Reading side chains at a DUF4254 interface

The surface this binder covers is a stretch of helices, with greasy side chains set among charged ones, on a DUF4254 domain-containing protein from Nocardioidaceae. The binder is a 63-residue minibinder with two helices. All structures here are computed, and every statement about binding is a prediction from a modelled interface, not a measurement.

Target sequence: MTWNETHERIRIIREVEAAAAADMSGAVPWREEWRPYFDGPVALVAALRSRWQHMCEAQLDVDAGEDAVDDTYARLRRTQAGVLLILRRYAAGTPGAPAVLTLAGPRLSTSLPSRARRLHFRGGPTLPA

Starting binder: RRLSEDEEFDIELDFEFFFMFFQAMMYRLEQRGEDDEEGEERKKKLRKFFEKFKRKYKKFFSR

Modelled complex:
Amino acid sequence: MTWNETHERIRIIREVEAAAAADMSGAVPWREEWRPYFDGPVALVAALRSRWQHMCEAQLDVDAGEDAVDDTYARLRRTQAGVLLILRRYAAGTPGAPAVLTLAGPRLSTSLPSRARRLHFRGGPTLPA
Amino acid sequence: RRLSEDEEFDIELDFEFFFMFFQAMMYRLEQRGEDDEEGEERKKKLRKFFEKFKRKYKKFFSR
């Protein structure tokens, strides 16, 4: 695996994490342009599970005490809730292909400047206060 | 006192997320392949923490 492939896979996973957090449905965010890096949505879910395992290991020290474990879990639950819904829905032994959230558009970024009009319409503070 | 339907769903989801967290940690401990006393002590600590979390969960469903 080349350094370009590694960087691109990480970038895609972070885009998936952002899309999952915005959607919160448990559907797998997917772009067909990702197929050279992940062999379909099933392979993407497997990569998300592996990343979840590594995050837990990297951020948690069992020897640091129960308060540290609680804090780590609370933070991971908040920041990864969208991905955790995917992993819950497609736990081992789940039959069938995963439902996908097909992403349209040229890119996602953490700022989301060019895509904001649809997000503002659906989830903005347009409701009365 | 009974929890509302939305509160019960959130608690069940929180329990499942914590179980996924627990499974991830146990998987990583087993992947290290350490069968010595330190490895077993870490697994024991993790099981204690999970049992404590389950006790918190039971408090919300106790009658």

Each mutant carries substitutions in the binder and is compared with the baseline, the best design so far.

Problem. What do D10Q, E12R and F18A do together? Binder Asp10 and Glu12 have no stable target contacts, while Phe18 rests against the target's Tyr73.

Solution. The mutant is expected to be a stronger binder and becomes the baseline. Ala18 keeps both the packing and the backbone hydrogen bond to target Tyr73, so the ring seems dispensable. Gln10 grazes target Arg77 and Arg12 stays free. The contacts do not single out a cause.

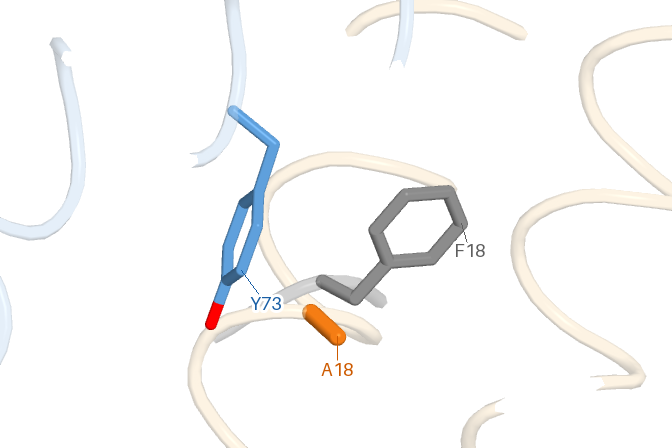
F18A beside target Tyr73, with the old side chain gray, the new one orange and target residues blue. Here and below, any dashes link polar atoms that lie close in one sampled model; a bond that most other predictions lack is treated as absent in the text.

Problem. How do M20L, R32K, R42K and F53M fare? Binder Met20 lies on target Leu84, Leu87 and Arg88. Arg32 pairs with target Asp61, Arg42 hydrogen-bonds to the backbone of target Leu60, and Phe53 touches target Tyr73.

Solution. They are expected to enhance affinity, and all are carried forward. Leu20 keeps the same neighbours and adds a backbone hydrogen bond to target Trp52. Lys32 pairs with target Glu57, Lys42 meets target Val62, and Met53 loses contact. Leucine may suit its greasy site, though its share is unknown.

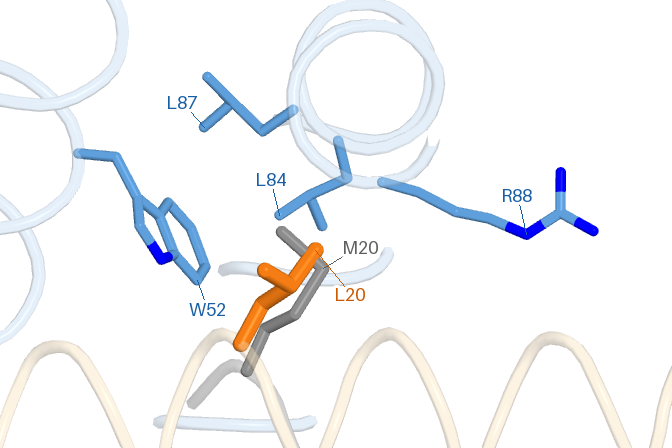
M20L among target Trp52, Leu84, Leu87 and Arg88.

Problem. What follows from F17D, A24G and F49I? In the binder, Phe17 nestles among target Tyr73, Arg77, Ala81, Leu84 and Leu85, Ala24 meets target Gln53 and Cys56, and Phe49 covers target Val69, Asp70 and Tyr73.

Solution. A far weaker binder is expected, with no reliable placement on the target. Charge in a greasy pocket, a helix-loosening glycine and a lost ring could each contribute.

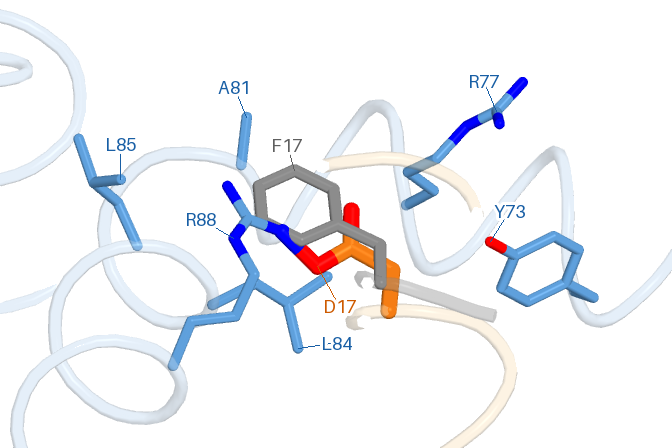
F17D with target Tyr73, Arg77, Ala81, Leu84, Leu85 and Arg88.

Problem. Where do L13D and R28V lead? Binder Leu13 leans on target Leu85 and Arg88, while Arg28 touches target Gln53 and forms a salt bridge with Glu57.

Solution. This pair is expected to reduce affinity. Asp13 pairs with target Arg88 but leaves Leu85, and Val28 retains only packing against target Glu57. The new salt bridge apparently cannot repay these losses.

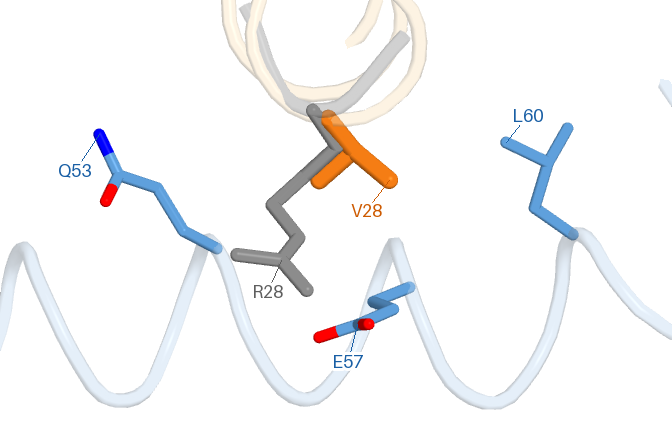
R28V near target Gln53, Glu57 and Leu60.

Problem. What about F17D and A24G, with binder Phe49 retained? Again these replace the ring beside target Leu84 and Leu85 and the methyl group beside target Cys56.

Solution. The mutant is expected to be a much weaker binder, so F49I was not needed for the earlier loss. The binder shifts, Asp17 pairs with target Arg77 and Arg88, and Gly24 only brushes target Gln53. Salt bridges seem a poor trade for the lost hydrophobic packing.

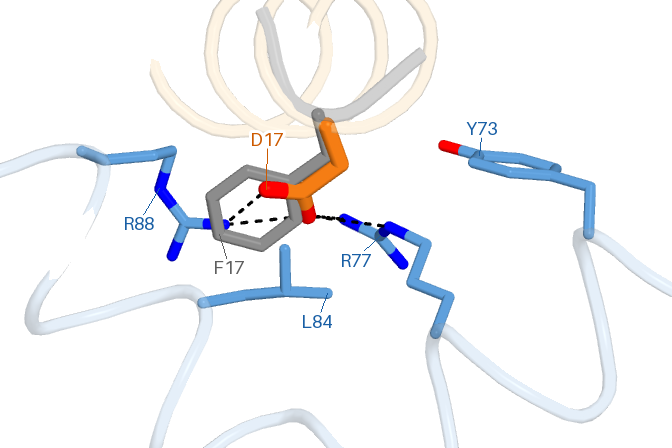
F17D with target Tyr73, Arg77, Leu84 and Arg88.

Problem. How does the binder respond to Y27A and F49I? Its Tyr27 lies against target Gln53, and its Phe49 spans target Val69, Asp70 and Tyr73.

Solution. Affinity is expected to fall sharply. Ala27 scarcely reaches target Gln53, Ile49 contacts target Glu66 and Val69 instead, and binder Lys52 loses its salt bridge to target Asp70. Smaller side chains probably cover these surfaces less well.

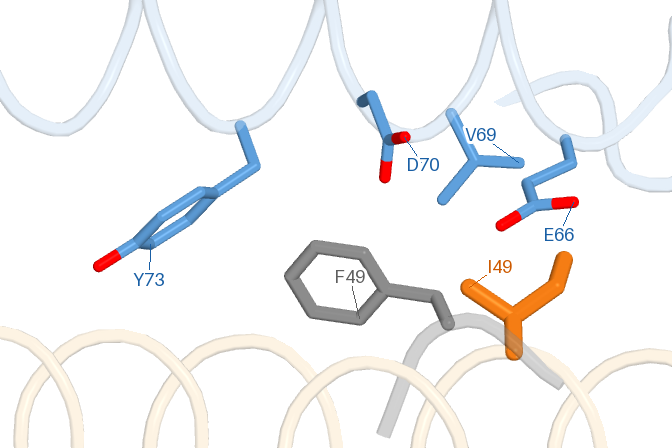
F49I near target Glu66, Val69, Asp70 and Tyr73.

Problem. What happens with E16Y and L20Q? Binder Glu16 forms a salt bridge with target Arg88, and Leu20 sits against target Leu84, Leu87 and Arg88.

Solution. The pair is expected to reduce affinity greatly. In a shifted pose, Tyr16 reaches target Pro98 and Leu101, while Gln20 hydrogen-bonds to target Trp52 and leaves the leucines. Losing both a charge pair and a greasy contact plausibly explains this.

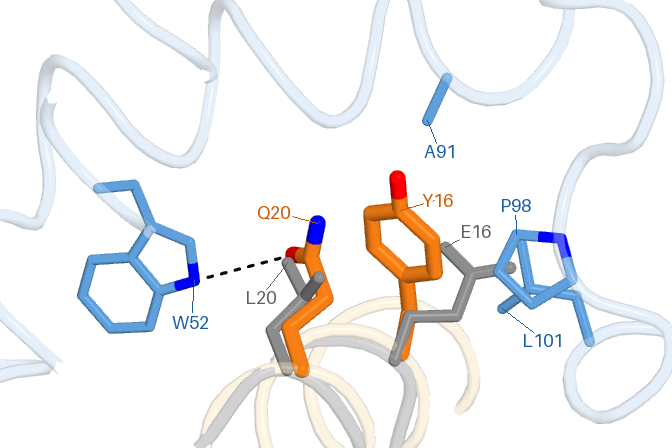
L20Q and E16Y with target Trp52, Ala91, Pro98 and Leu101.

Problem. What do F21I and Y27R bring? Binder Phe21 fills a pocket of target Trp52, Cys56, Val69, Thr72, Tyr73 and Leu76, while Tyr27 touches target Gln53.

Solution. They are expected to make a far weaker binder, and no dependable pose emerges. Isoleucine may be too small for that pocket, although Arg27 could share the blame.

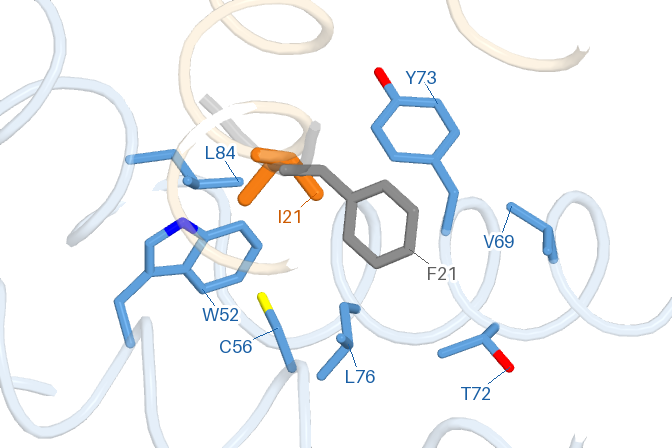
F21I amid target Trp52, Cys56, Val69, Thr72, Tyr73, Leu76 and Leu84.

Problem. How do R12K and Y27F compare? Binder Arg12 has no lasting target contact, and Tyr27 rests on target Gln53.

Solution. Affinity is expected to stay about the same, and the baseline stands. Lys12 remains free and Phe27 still meets target Gln53, suggesting that the hydroxyl adds little.

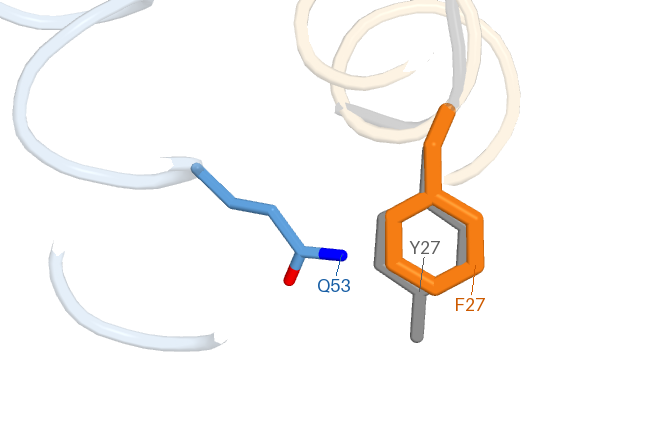
Y27F beside target Gln53.

Problem. What is the effect of E16L and R28M? Both remove binder charges, Glu16 being paired with target Arg88 and Arg28 with target Glu57.

Solution. A much weaker binder is expected. Leu16 touches target Arg88, Leu101 and Leu108, and Met28 lies on target Gln53 and Glu57. The pose moves, and binder Leu13 and Leu20 slip off target Arg88. The salt bridge from Glu16 may help hold this region in register.

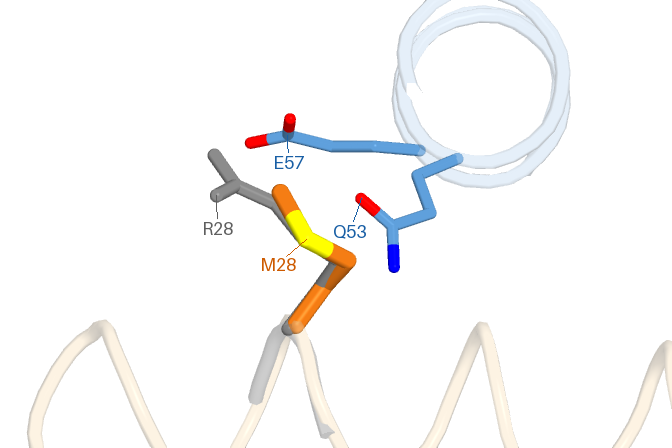
R28M beside target Gln53 and Glu57.

Problem. And R12K with Y27E? These replace the binder's unengaged Arg12 and its ring against target Gln53.

Solution. The mutant is expected to bind about as well as the baseline, which is kept. The pose shifts, Lys12 skims target Ala104, and Glu27 pairs with target Arg49 and hydrogen-bonds to Gln53. Polar contacts can apparently stand in for the ring.

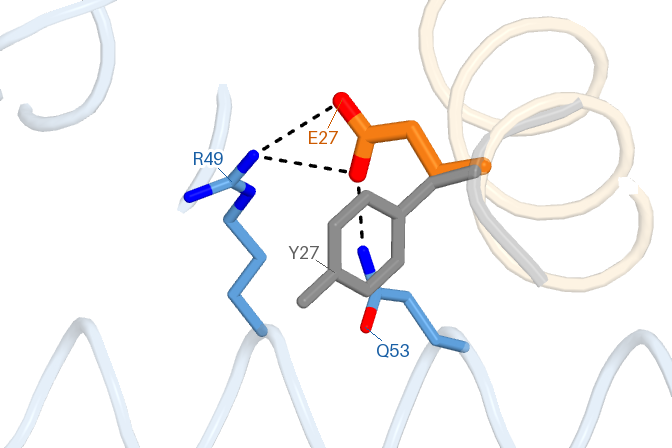
Y27E with target Arg49 and Gln53.

Problem. What comes of D14S, F21H, M25Y and K45V? Binder Asp14 bonds to target Tyr73 and Arg77, and Phe21 occupies the pocket by target Trp52. Met25 covers target Cys56, Glu57 and Leu60, while Lys45 only grazes the target.

Solution. The set is expected to reduce affinity severely, leaving no credible pose. Polar histidine in a greasy pocket is one suspect, but the substitutions cannot be separated.

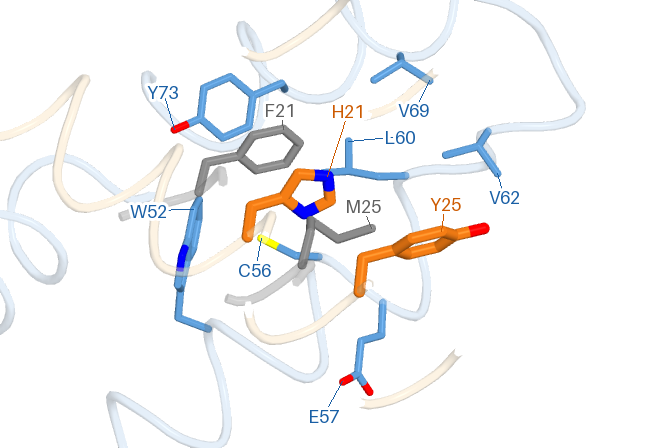
F21H and M25Y near target Trp52, Cys56, Leu60, Val69 and Tyr73.

Problem. How do E16L and K42N turn out? Binder Glu16 pairs with target Arg88, and Lys42 touches target Val62.

Solution. This mutant is expected to be a far weaker binder and has no trustworthy placement. A second loss involving E16L points toward the missing salt bridge, without clearing Asn42.

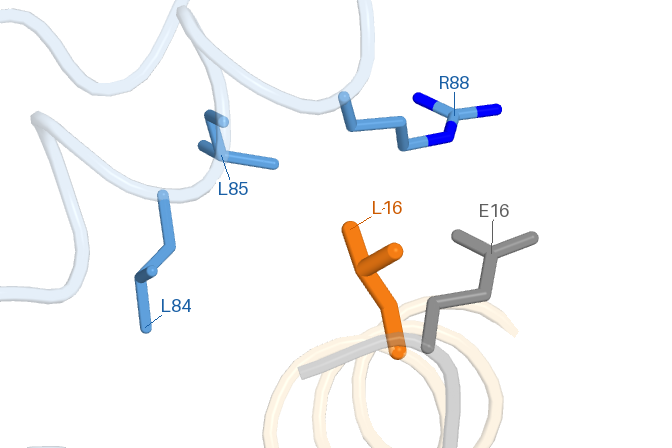
E16L near target Leu84, Leu85 and Arg88.

Problem. What do D14I and R28V change? Binder Asp14 hydrogen-bonds to target Tyr73 and pairs with Arg77, while Arg28 pairs with target Glu57.

Solution. They are expected to enhance affinity and form the new baseline. The pose shifts, and Ile14 keeps the backbone bond to target Tyr73 while packing against Arg77 and the loop residues Pro125, Thr126 and Leu127. Binder Leu3, Glu7 and Gln10 also meet that loop, and Val28 rests on target Gln53 and Glu57. Because R28V also appeared in a mutant predicted to be weaker, hydrophobic contact from Ile14 is the likelier cause.

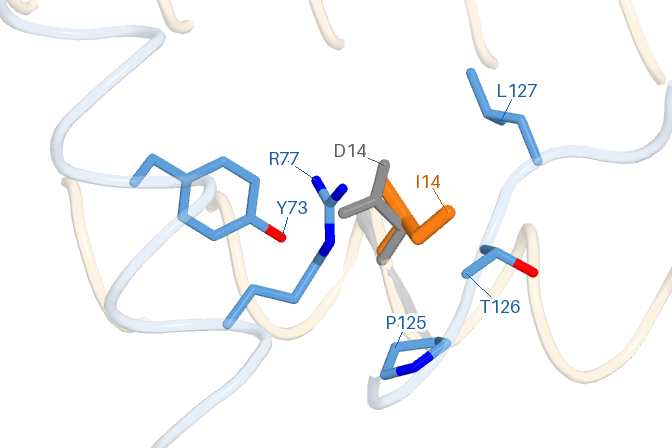
D14I with target Tyr73, Arg77, Pro125, Thr126 and Leu127.

Problem. What results from F9R, L13D and F17D? Binder Phe9 brushes target Arg88 and Leu119, while Leu13 and Phe17 both contact target Leu85, Arg88 and Pro125.

Solution. Affinity is expected to drop steeply. Arg9 finds no partner, and the aspartates pair with target arginines but abandon Leu85 and Pro125. The binder shifts, losing further loop contacts. This patch again seems to prefer hydrophobic side chains.

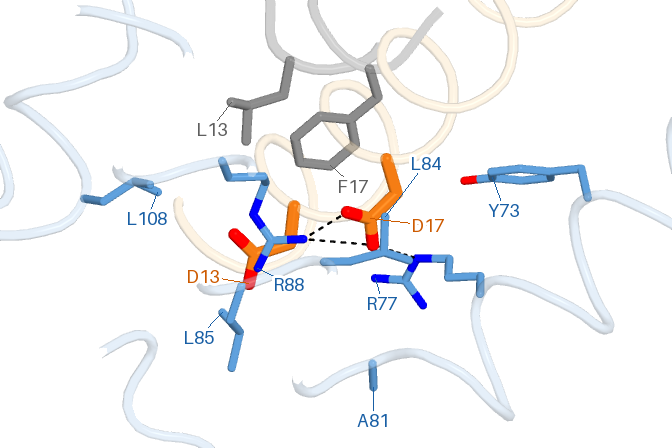
F17D and L13D near target Tyr73, Arg77, Leu84, Leu85 and Arg88.

Problem. How do E16K and F19L fare? Binder Glu16 pairs with target Arg88 and touches Leu101, while Phe19 lies on target Ala97, Pro98 and Leu101.

Solution. The mutant is expected to be a much weaker binder. Lys16 still touches target Arg88 but has no salt bridge, Leu19 loses contact, and the shifted binder gives up contacts with target Pro125 and Pro128. Charge repulsion and the missing ring may both contribute.

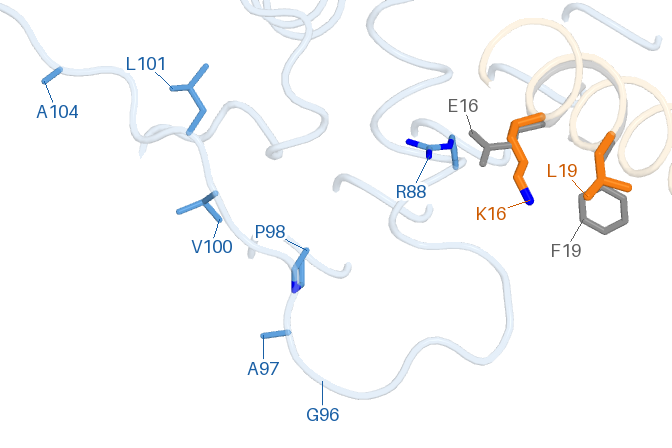
E16K and F19L near target Arg88, Ala97, Pro98 and Leu101.

The best design carries D10Q, E12R, D14I, F18A, M20L, R28V, R32K, R42K and F53M. It is expected to be a far stronger binder than the start, and its interface is modelled with confidence.

Final binder: RRLSEDEEFQIRLIFEFAFLFFQAMMYVLEQKGEDDEEGEEKKKKLRKFFEKMKRKYKKFFSR

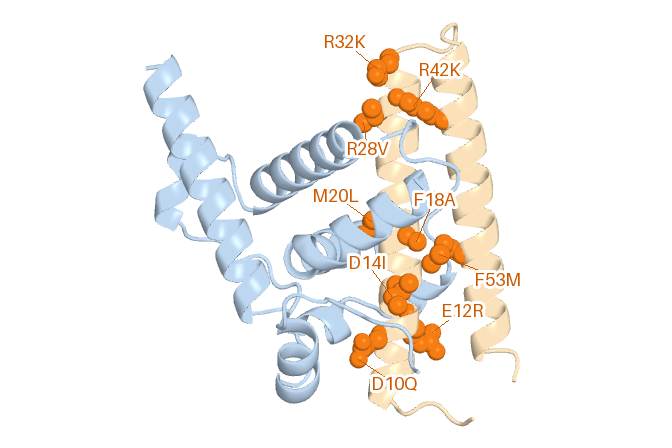
The final complex, with the target pale blue, the binder pale orange and the changed side chains as orange spheres.

The predictions favor a hydrophobic face on the binder's first helix: Leu13, Phe17 and Leu20 around target Leu84, Leu85 and Leu87, Phe21 in the pocket by target Trp52, and Ile14 against the loop at target Pro125. They also favor an acid at binder position 16 for target Arg88, small Ala18 and Ala24, and rings at 19 and 49. Binder position 27 accepts tyrosine, phenylalanine or glutamate, and position 12 either arginine or lysine.

They disfavor aspartate at binder positions 13 and 17 despite its salt bridges, polar residues at 20 and 21, a smaller side chain at 21, and loss of the charge pair at 16. Since substitutions always came in groups, each of these preferences remains an inference.